# Mutating a minibinder against a Streptococcus XRE-family regulator

The target is a DNA-binding transcriptional regulator with an XRE-family HTH domain, from Streptococcus.

Target sequence: MKNNTIQLSKNIKKHCLMKDMSQNELALRIGVSHQAISKWEIGENFPDFMSLISLAQLFEVSLDSLVYQDDLLF

Starting binder: STARSLAVLKAFLQGESPLEKPEYSPEDKRLADDLERNLRVIPDYLEQQLETFRRRRERGEDVSDEEVRSFQAQLEFIKSSLRRARRIARRAHQ

All structures and outcomes here are computed predictions about the binding interface, and none has been measured.

## R40V+I42K

Both mutations sit in binder helix 2, where R40 has no consistent target contact and I42 rests against target L63. Predicted binding drops sharply relative to the starting design, our baseline. The model cannot place this variant confidently. Putting a charged lysine against a leucine is a plausible cause, though R40V could also contribute.

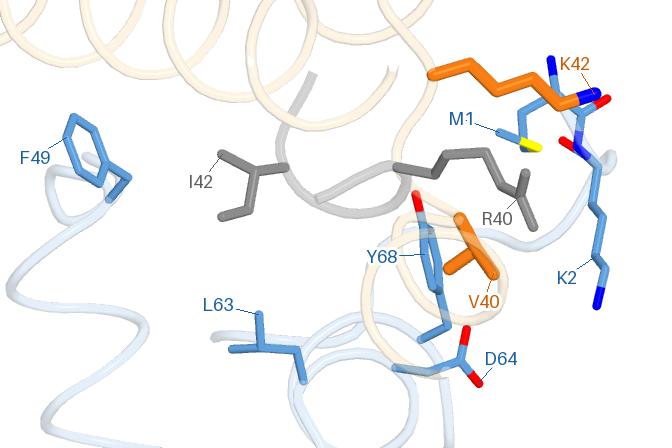
R40V+I42K is laid onto the earlier pose near target F49, L63 and D64, with old side chains in gray, new ones in orange and target residues in blue. The close-ups each come from a single predicted structure, whose polar contacts are dashed; some don't hold up in repeat predictions, and the text doesn't count them.

## A7K+D44L

Binder A7 in helix 1 only grazes target Q57, and D44 in helix 2 only grazes target Y68. The pair seems not to matter for predicted binding, so the baseline stays. Both replacements remain just as marginal, which suggests these positions lie on the rim of the interface.

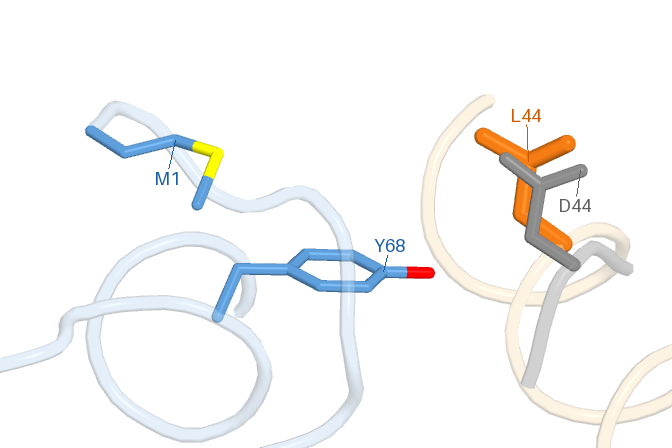
D44L is shown with target M1 and Y68.

## R56A+F71Y

Binder R56 in helix 2 hydrogen bonds to the backbone of target E44, while F71 in helix 3 brushes the target's F46, P47 and D48. This binder is predicted to bind about as strongly as the baseline and is not kept. A56 loses the contact, but Y71 makes a hydrogen bond to the target F46 backbone. The changes may cancel, or both may be minor.

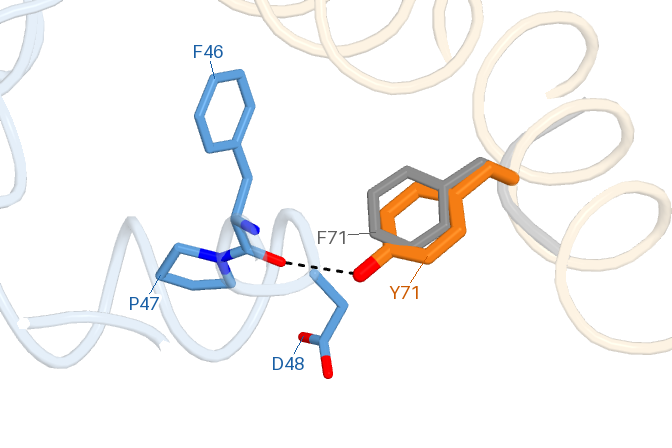
F71Y is shown with target F46, P47 and D48.

## D44W+Y45L

Next to the peripheral D44, binder Y45 sits among target L8, F46, P47 and L52 and hydrogen bonds to the P47 backbone. The variant performs on par with the baseline in the model, so nothing carries forward. L45 keeps all those packing partners without the hydrogen bond, and W44 reaches target N4 and Y68. Hydrophobic filling may be what counts at 45, though the tryptophan could be masking a loss.

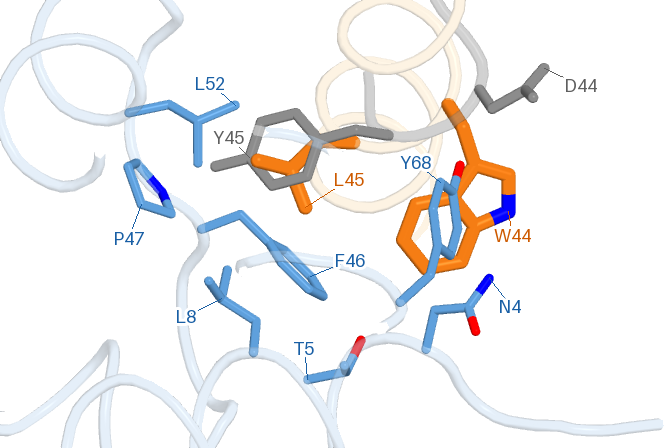
D44W+Y45L is shown with target N4, L8, F46, P47, L52 and Y68.

## V41M+Q49D

In binder helix 2, V41 lies against target L63, D64 and V67, and Q49 against target F46. Predicted affinity falls far below the baseline. No reliable pose emerges to explain it. Methionine may crowd the valine's site, or aspartate may be poorly suited to an aromatic neighbor.

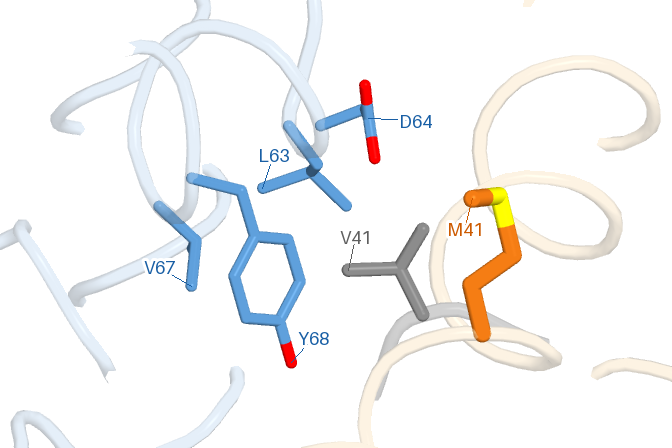
V41M is shown with target L63, D64, V67 and Y68.

## R56Q

This time binder R56, with its hydrogen bond to the target E44 backbone, changes alone. Binding holds steady in the model, and the baseline keeps its arginine. Q56 hardly reaches E44, so that bond appears dispensable, perhaps because water competes well for polar groups at an interface edge.

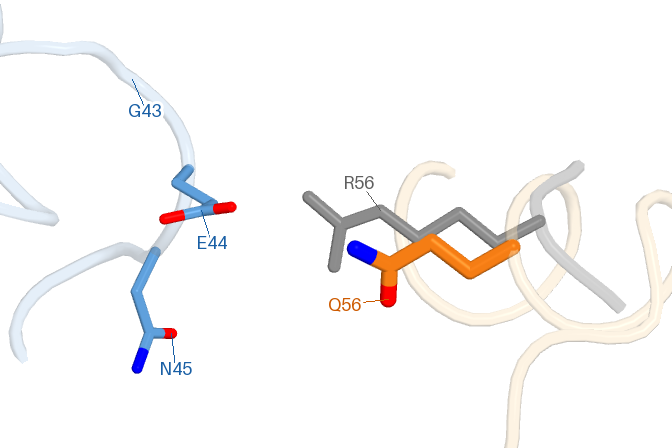
R56Q is shown with target G43, E44 and N45.

## K10G+V41L

Binder K10 in helix 1 lies along target M50 and hydrogen bonds to Q57, while V41 meets the target's L63, D64 and V67. The pair seems to hurt predicted binding badly. G10 only skims target I53, and L41 trades the valine's partners for target Y68. Binder L9 and N38 also lose their packing. Glycine removes a side chain and tends to weaken helices, and leucine may fit poorly, so either could be responsible.

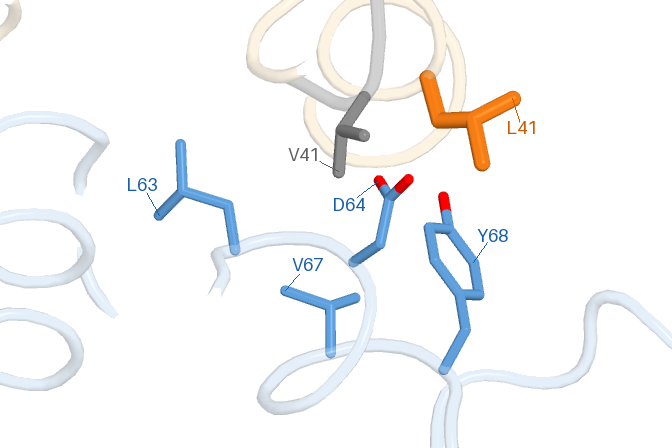
V41L is shown with target L63, D64, V67 and Y68.

## D44Y+F77L

Binder D44 is at the fringe of target Y68, and F77 in helix 3 leans on target F49. This design is expected to bind about as well as the baseline, which stays. Y44 now packs against Y68, and L77 still reaches F49. Position 77 apparently can do its job without a ring.

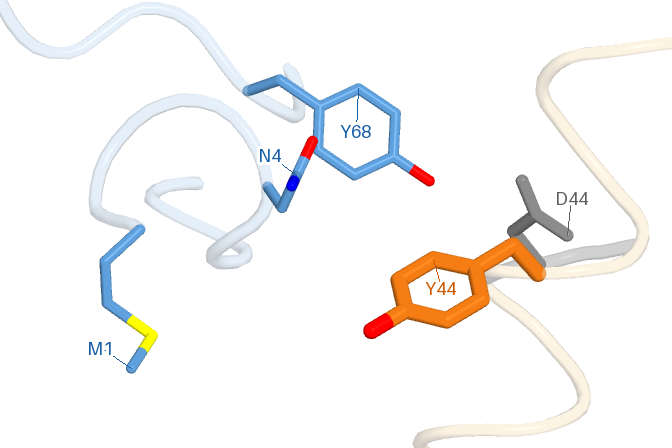
D44Y is shown with target M1, N4 and Y68.

## Y45F

This removes only the hydroxyl of binder Y45, the residue that hydrogen bonds to the target P47 backbone. Modelled performance is level with the baseline, so tyrosine stays. F45 still nestles among target L8, F46, P47 and L52, and binder Q49 picks up a hydrogen bond to target N45. Together with the leucine variant, this suggests that nonpolar packing matters more here than the hydroxyl.

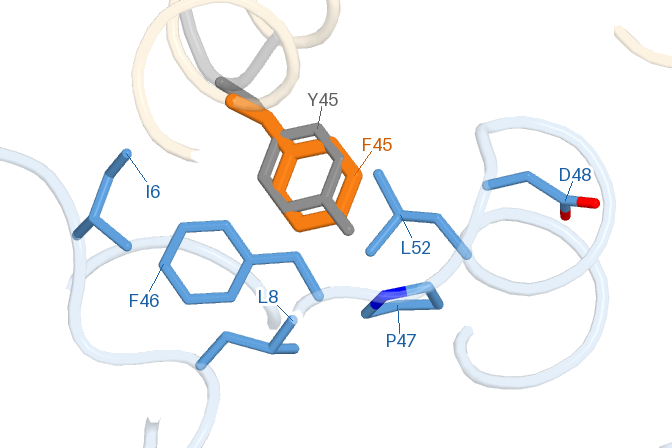
Y45F is shown with target L8, F46, P47 and L52.

## D44W+F71W

Two lightly engaged binder residues become tryptophan: D44 near target Y68, and F71 near the target's F46 to D48 loop. Predicted affinity is essentially retained, and the baseline is unchanged. W44 spreads over target N4, I6, V67 and Y68, and W71 settles on the loop. However, binder V41 loses target L63 and binder Q74 loses its packing on target D48, which may offset the gains at the rim.

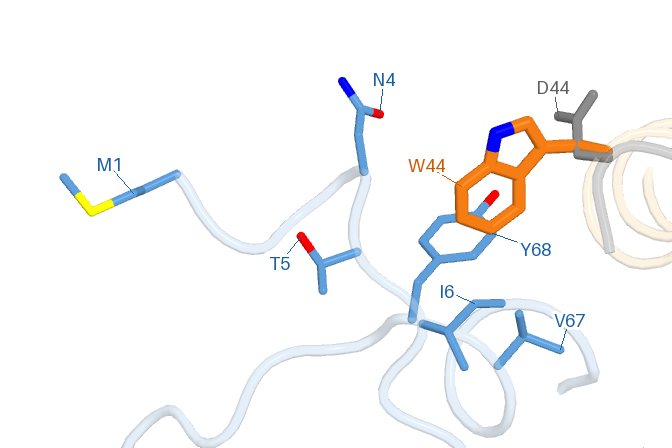
D44W is shown with target N4, I6, V67 and Y68.

## I42T

Binder I42, which rests on target L63, becomes threonine. Binding drops steeply, per the model. T42 touches target F49 instead of L63. Threonine keeps isoleucine's branching but is smaller and polar, so this single mutation is good evidence that the site needs a substantial hydrophobic side chain.

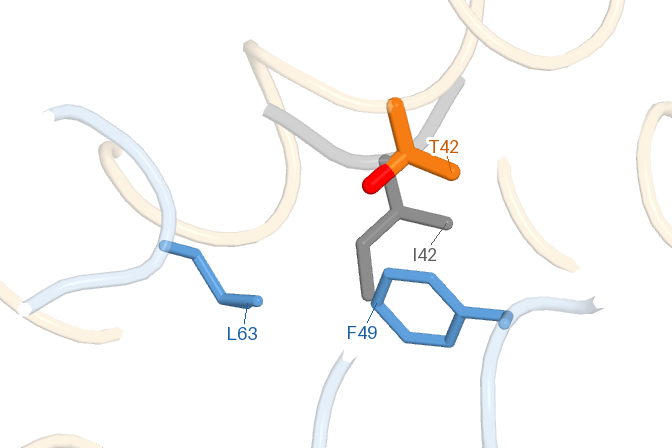
I42T is shown with target F49 and L63.

## I42P+Q48E

Both are in binder helix 2, with I42 against target L63 and Q48 against target I6. The combination looks very damaging to predicted binding. Neither new residue holds a contact, and the binder shifts on the target. Proline probably distorts the helix as well as removing the isoleucine, although the new charge at 48 may share the blame.

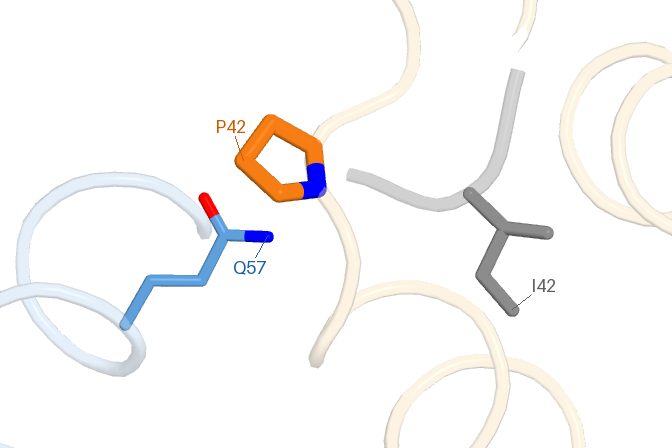
I42P is shown near target Q57, with the old binder laid onto the new pose.

## L6F

Binder L6 in helix 1 packs against target A56 and Q57. With phenylalanine there, the binder is predicted to bind more strongly, and L6F becomes the baseline. The ring keeps both partners and extends to target V61 and L63. Binder K10 and I42 also gain contact with target I53, and binder Q48 hydrogen bonds to target Y68. The larger side chain likely covers a hydrophobic patch that leucine only partly filled.

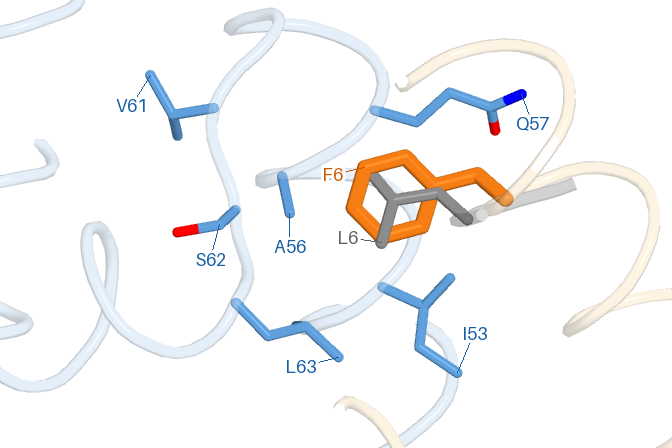
L6F is shown with target I53, A56, Q57, V61 and L63.

## D44S+F71H

In the L6F baseline, binder D44 still only grazes target Y68, while F71 rests on target F46. The variant performs far worse in the model. S44 hydrogen bonds to Y68, but H71 has no lasting contact, and binder R56 loses its bonds to the target G43 and E44 backbone. Since tyrosine and tryptophan were tolerated at 71, a smaller, more polar ring may be the problem, though D44S cannot be ruled out.

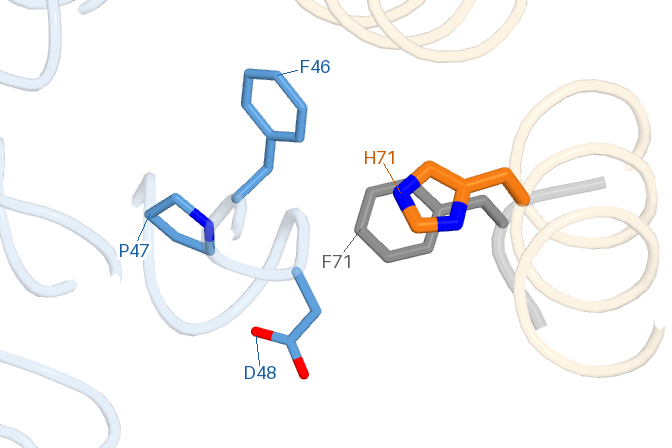
F71H is shown with target F46, P47 and D48.

## T2P

Binder T2, at the start of helix 1, now has only a glancing contact with target V61. Computed affinity is about the same with proline, so the mutation is left out. P2 makes no regular contact. There was probably little to lose, and proline is usually tolerated in a helix's first turn.

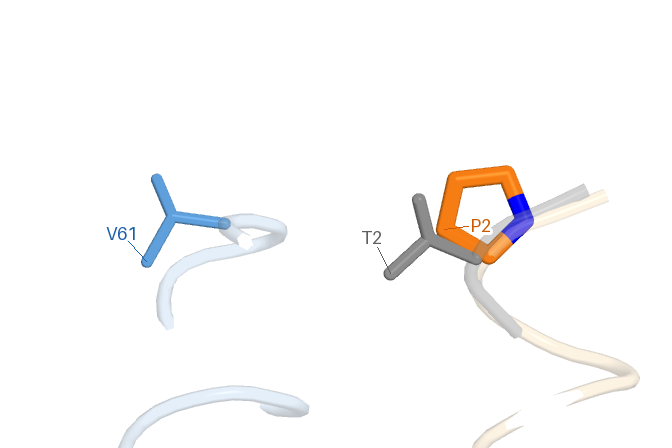
T2P is shown with target V61.

## L13F+Q49Y

Binder L13 in helix 1 contacts target F49, and binder Q49 contacts target F46. Modelled binding drops heavily, and the complex has no dependable pose. Both mutations add bulk where the chains already touch, so crowding is a reasonable guess, but it cannot be pinned on either position.

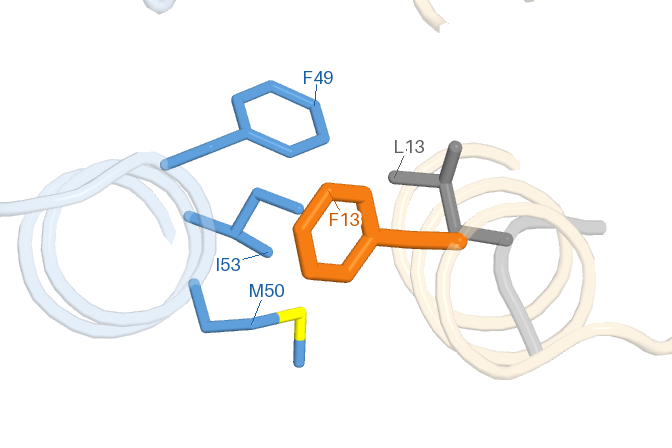
L13F is shown with target F49, M50 and I53.

## V41W+Q48K

Binder V41 sits on target L63 and D64, while binder Q48 packs on target I6 and hydrogen bonds to Y68. This pair seems to cost a great deal of predicted binding. W41 adds target V67 and Y68, but K48 is left only brushing target N4 and Y68. Binder I42 loses target I53 and L63, and binder Y45 loses target L8. Tryptophan may wedge helix 2 out of position, though the lysine is also a suspect.

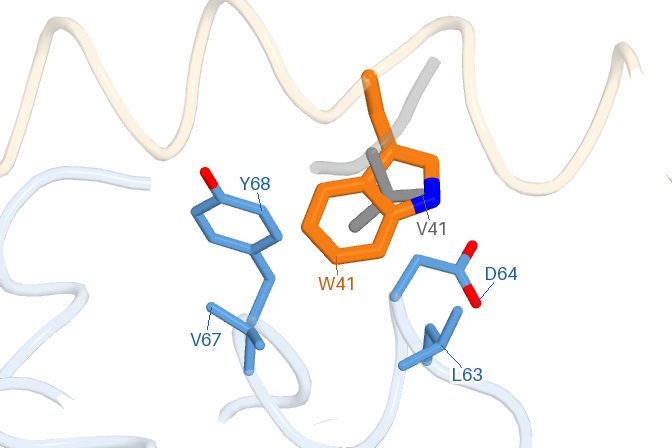
V41W is shown with target L63, D64, V67 and Y68.

## L9F+Q74L

Binder L9 in helix 1 meets target I53. Binder Q74 in helix 3 lies against target D48 and F49 and hydrogen bonds to the F49 backbone. The design is predicted to bind much more weakly than the baseline, and its placement is uncertain. Phenylalanine may be too large at 9, or leucine may leave the target's backbone without a hydrogen-bonding partner.

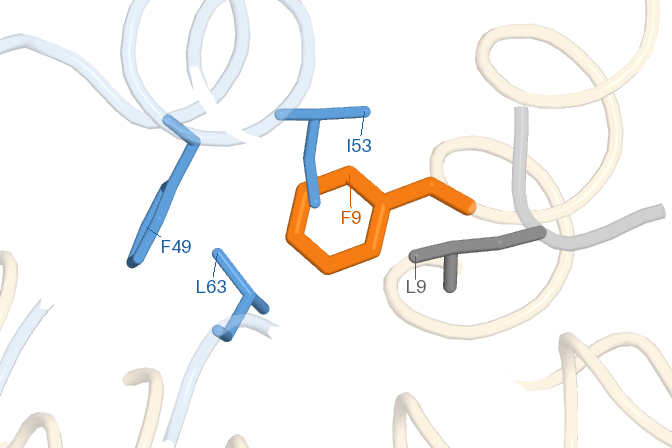
L9F is shown with target F49, I53 and L63.

## K10W+Q49H

Binder K10 lies across target M50 and I53 and hydrogen bonds to Q57, while binder Q49 touches target F46. The variant outperforms the baseline in the model, and both mutations are kept. W10 preserves the lysine's contacts, including the hydrogen bond, and H49 reaches target I6 as well as F46. Binder F6 trades target L63 for I53. Tryptophan plausibly offers a broader nonpolar face while still donating a hydrogen bond, and histidine may bridge its two neighbors, but neither was tested alone.

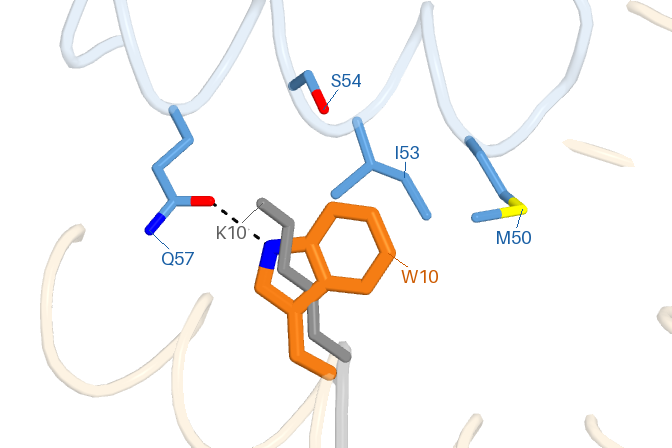
K10W is shown with target M50, I53, S54 and Q57.

## What this target wants from a binder

The best design is L6F+K10W+Q49H, which has a confidently modelled interface and is predicted to bind far better than the starting binder.

Final sequence: STARSFAVLWAFLQGESPLEKPEYSPEDKRLADDLERNLRVIPDYLEQHLETFRRRRERGEDVSDEEVRSFQAQLEFIKSSLRRARRIARRAHQ

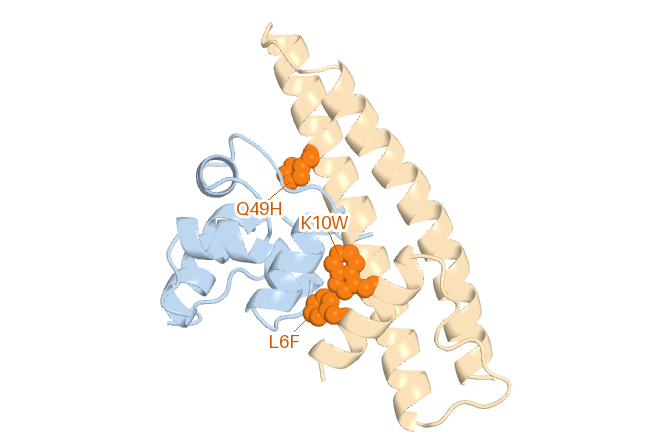
The final complex has the target in pale blue, the binder in pale orange and the side chains that differ from the start as orange spheres.

The predictions favor large aromatics on binder helix 1, over the target surface around M50, I53, A56 and Q57. F6 has direct support, while W10 is supported only together with H49. Binder L9 and L13 are safest left as leucines.

On helix 2, they favor a compact valine at 41 and a hydrophobic isoleucine at 42, both against target L63. Position 45 needs nonpolar bulk against target L8, P47 and L52, with the hydroxyl optional. Neutral Q48 and H49 suit the area around target I6 and F46. On helix 3, the favored arrangement is a large aromatic at 71, a glutamine at 74 to bond with the target F49 backbone, and hydrophobic residues at 77 and 78 against that residue's ring.

The clearest thing to avoid is a small or polar residue at 42. Larger residues at 41, charges at 48, aspartate or tyrosine at 49, and glycine at 10 also accompanied large predicted losses, though always with a second mutation. Binder positions 2, 7 and 56 look permissive, and extra bulk at 44 adds contacts without a predicted gain in affinity.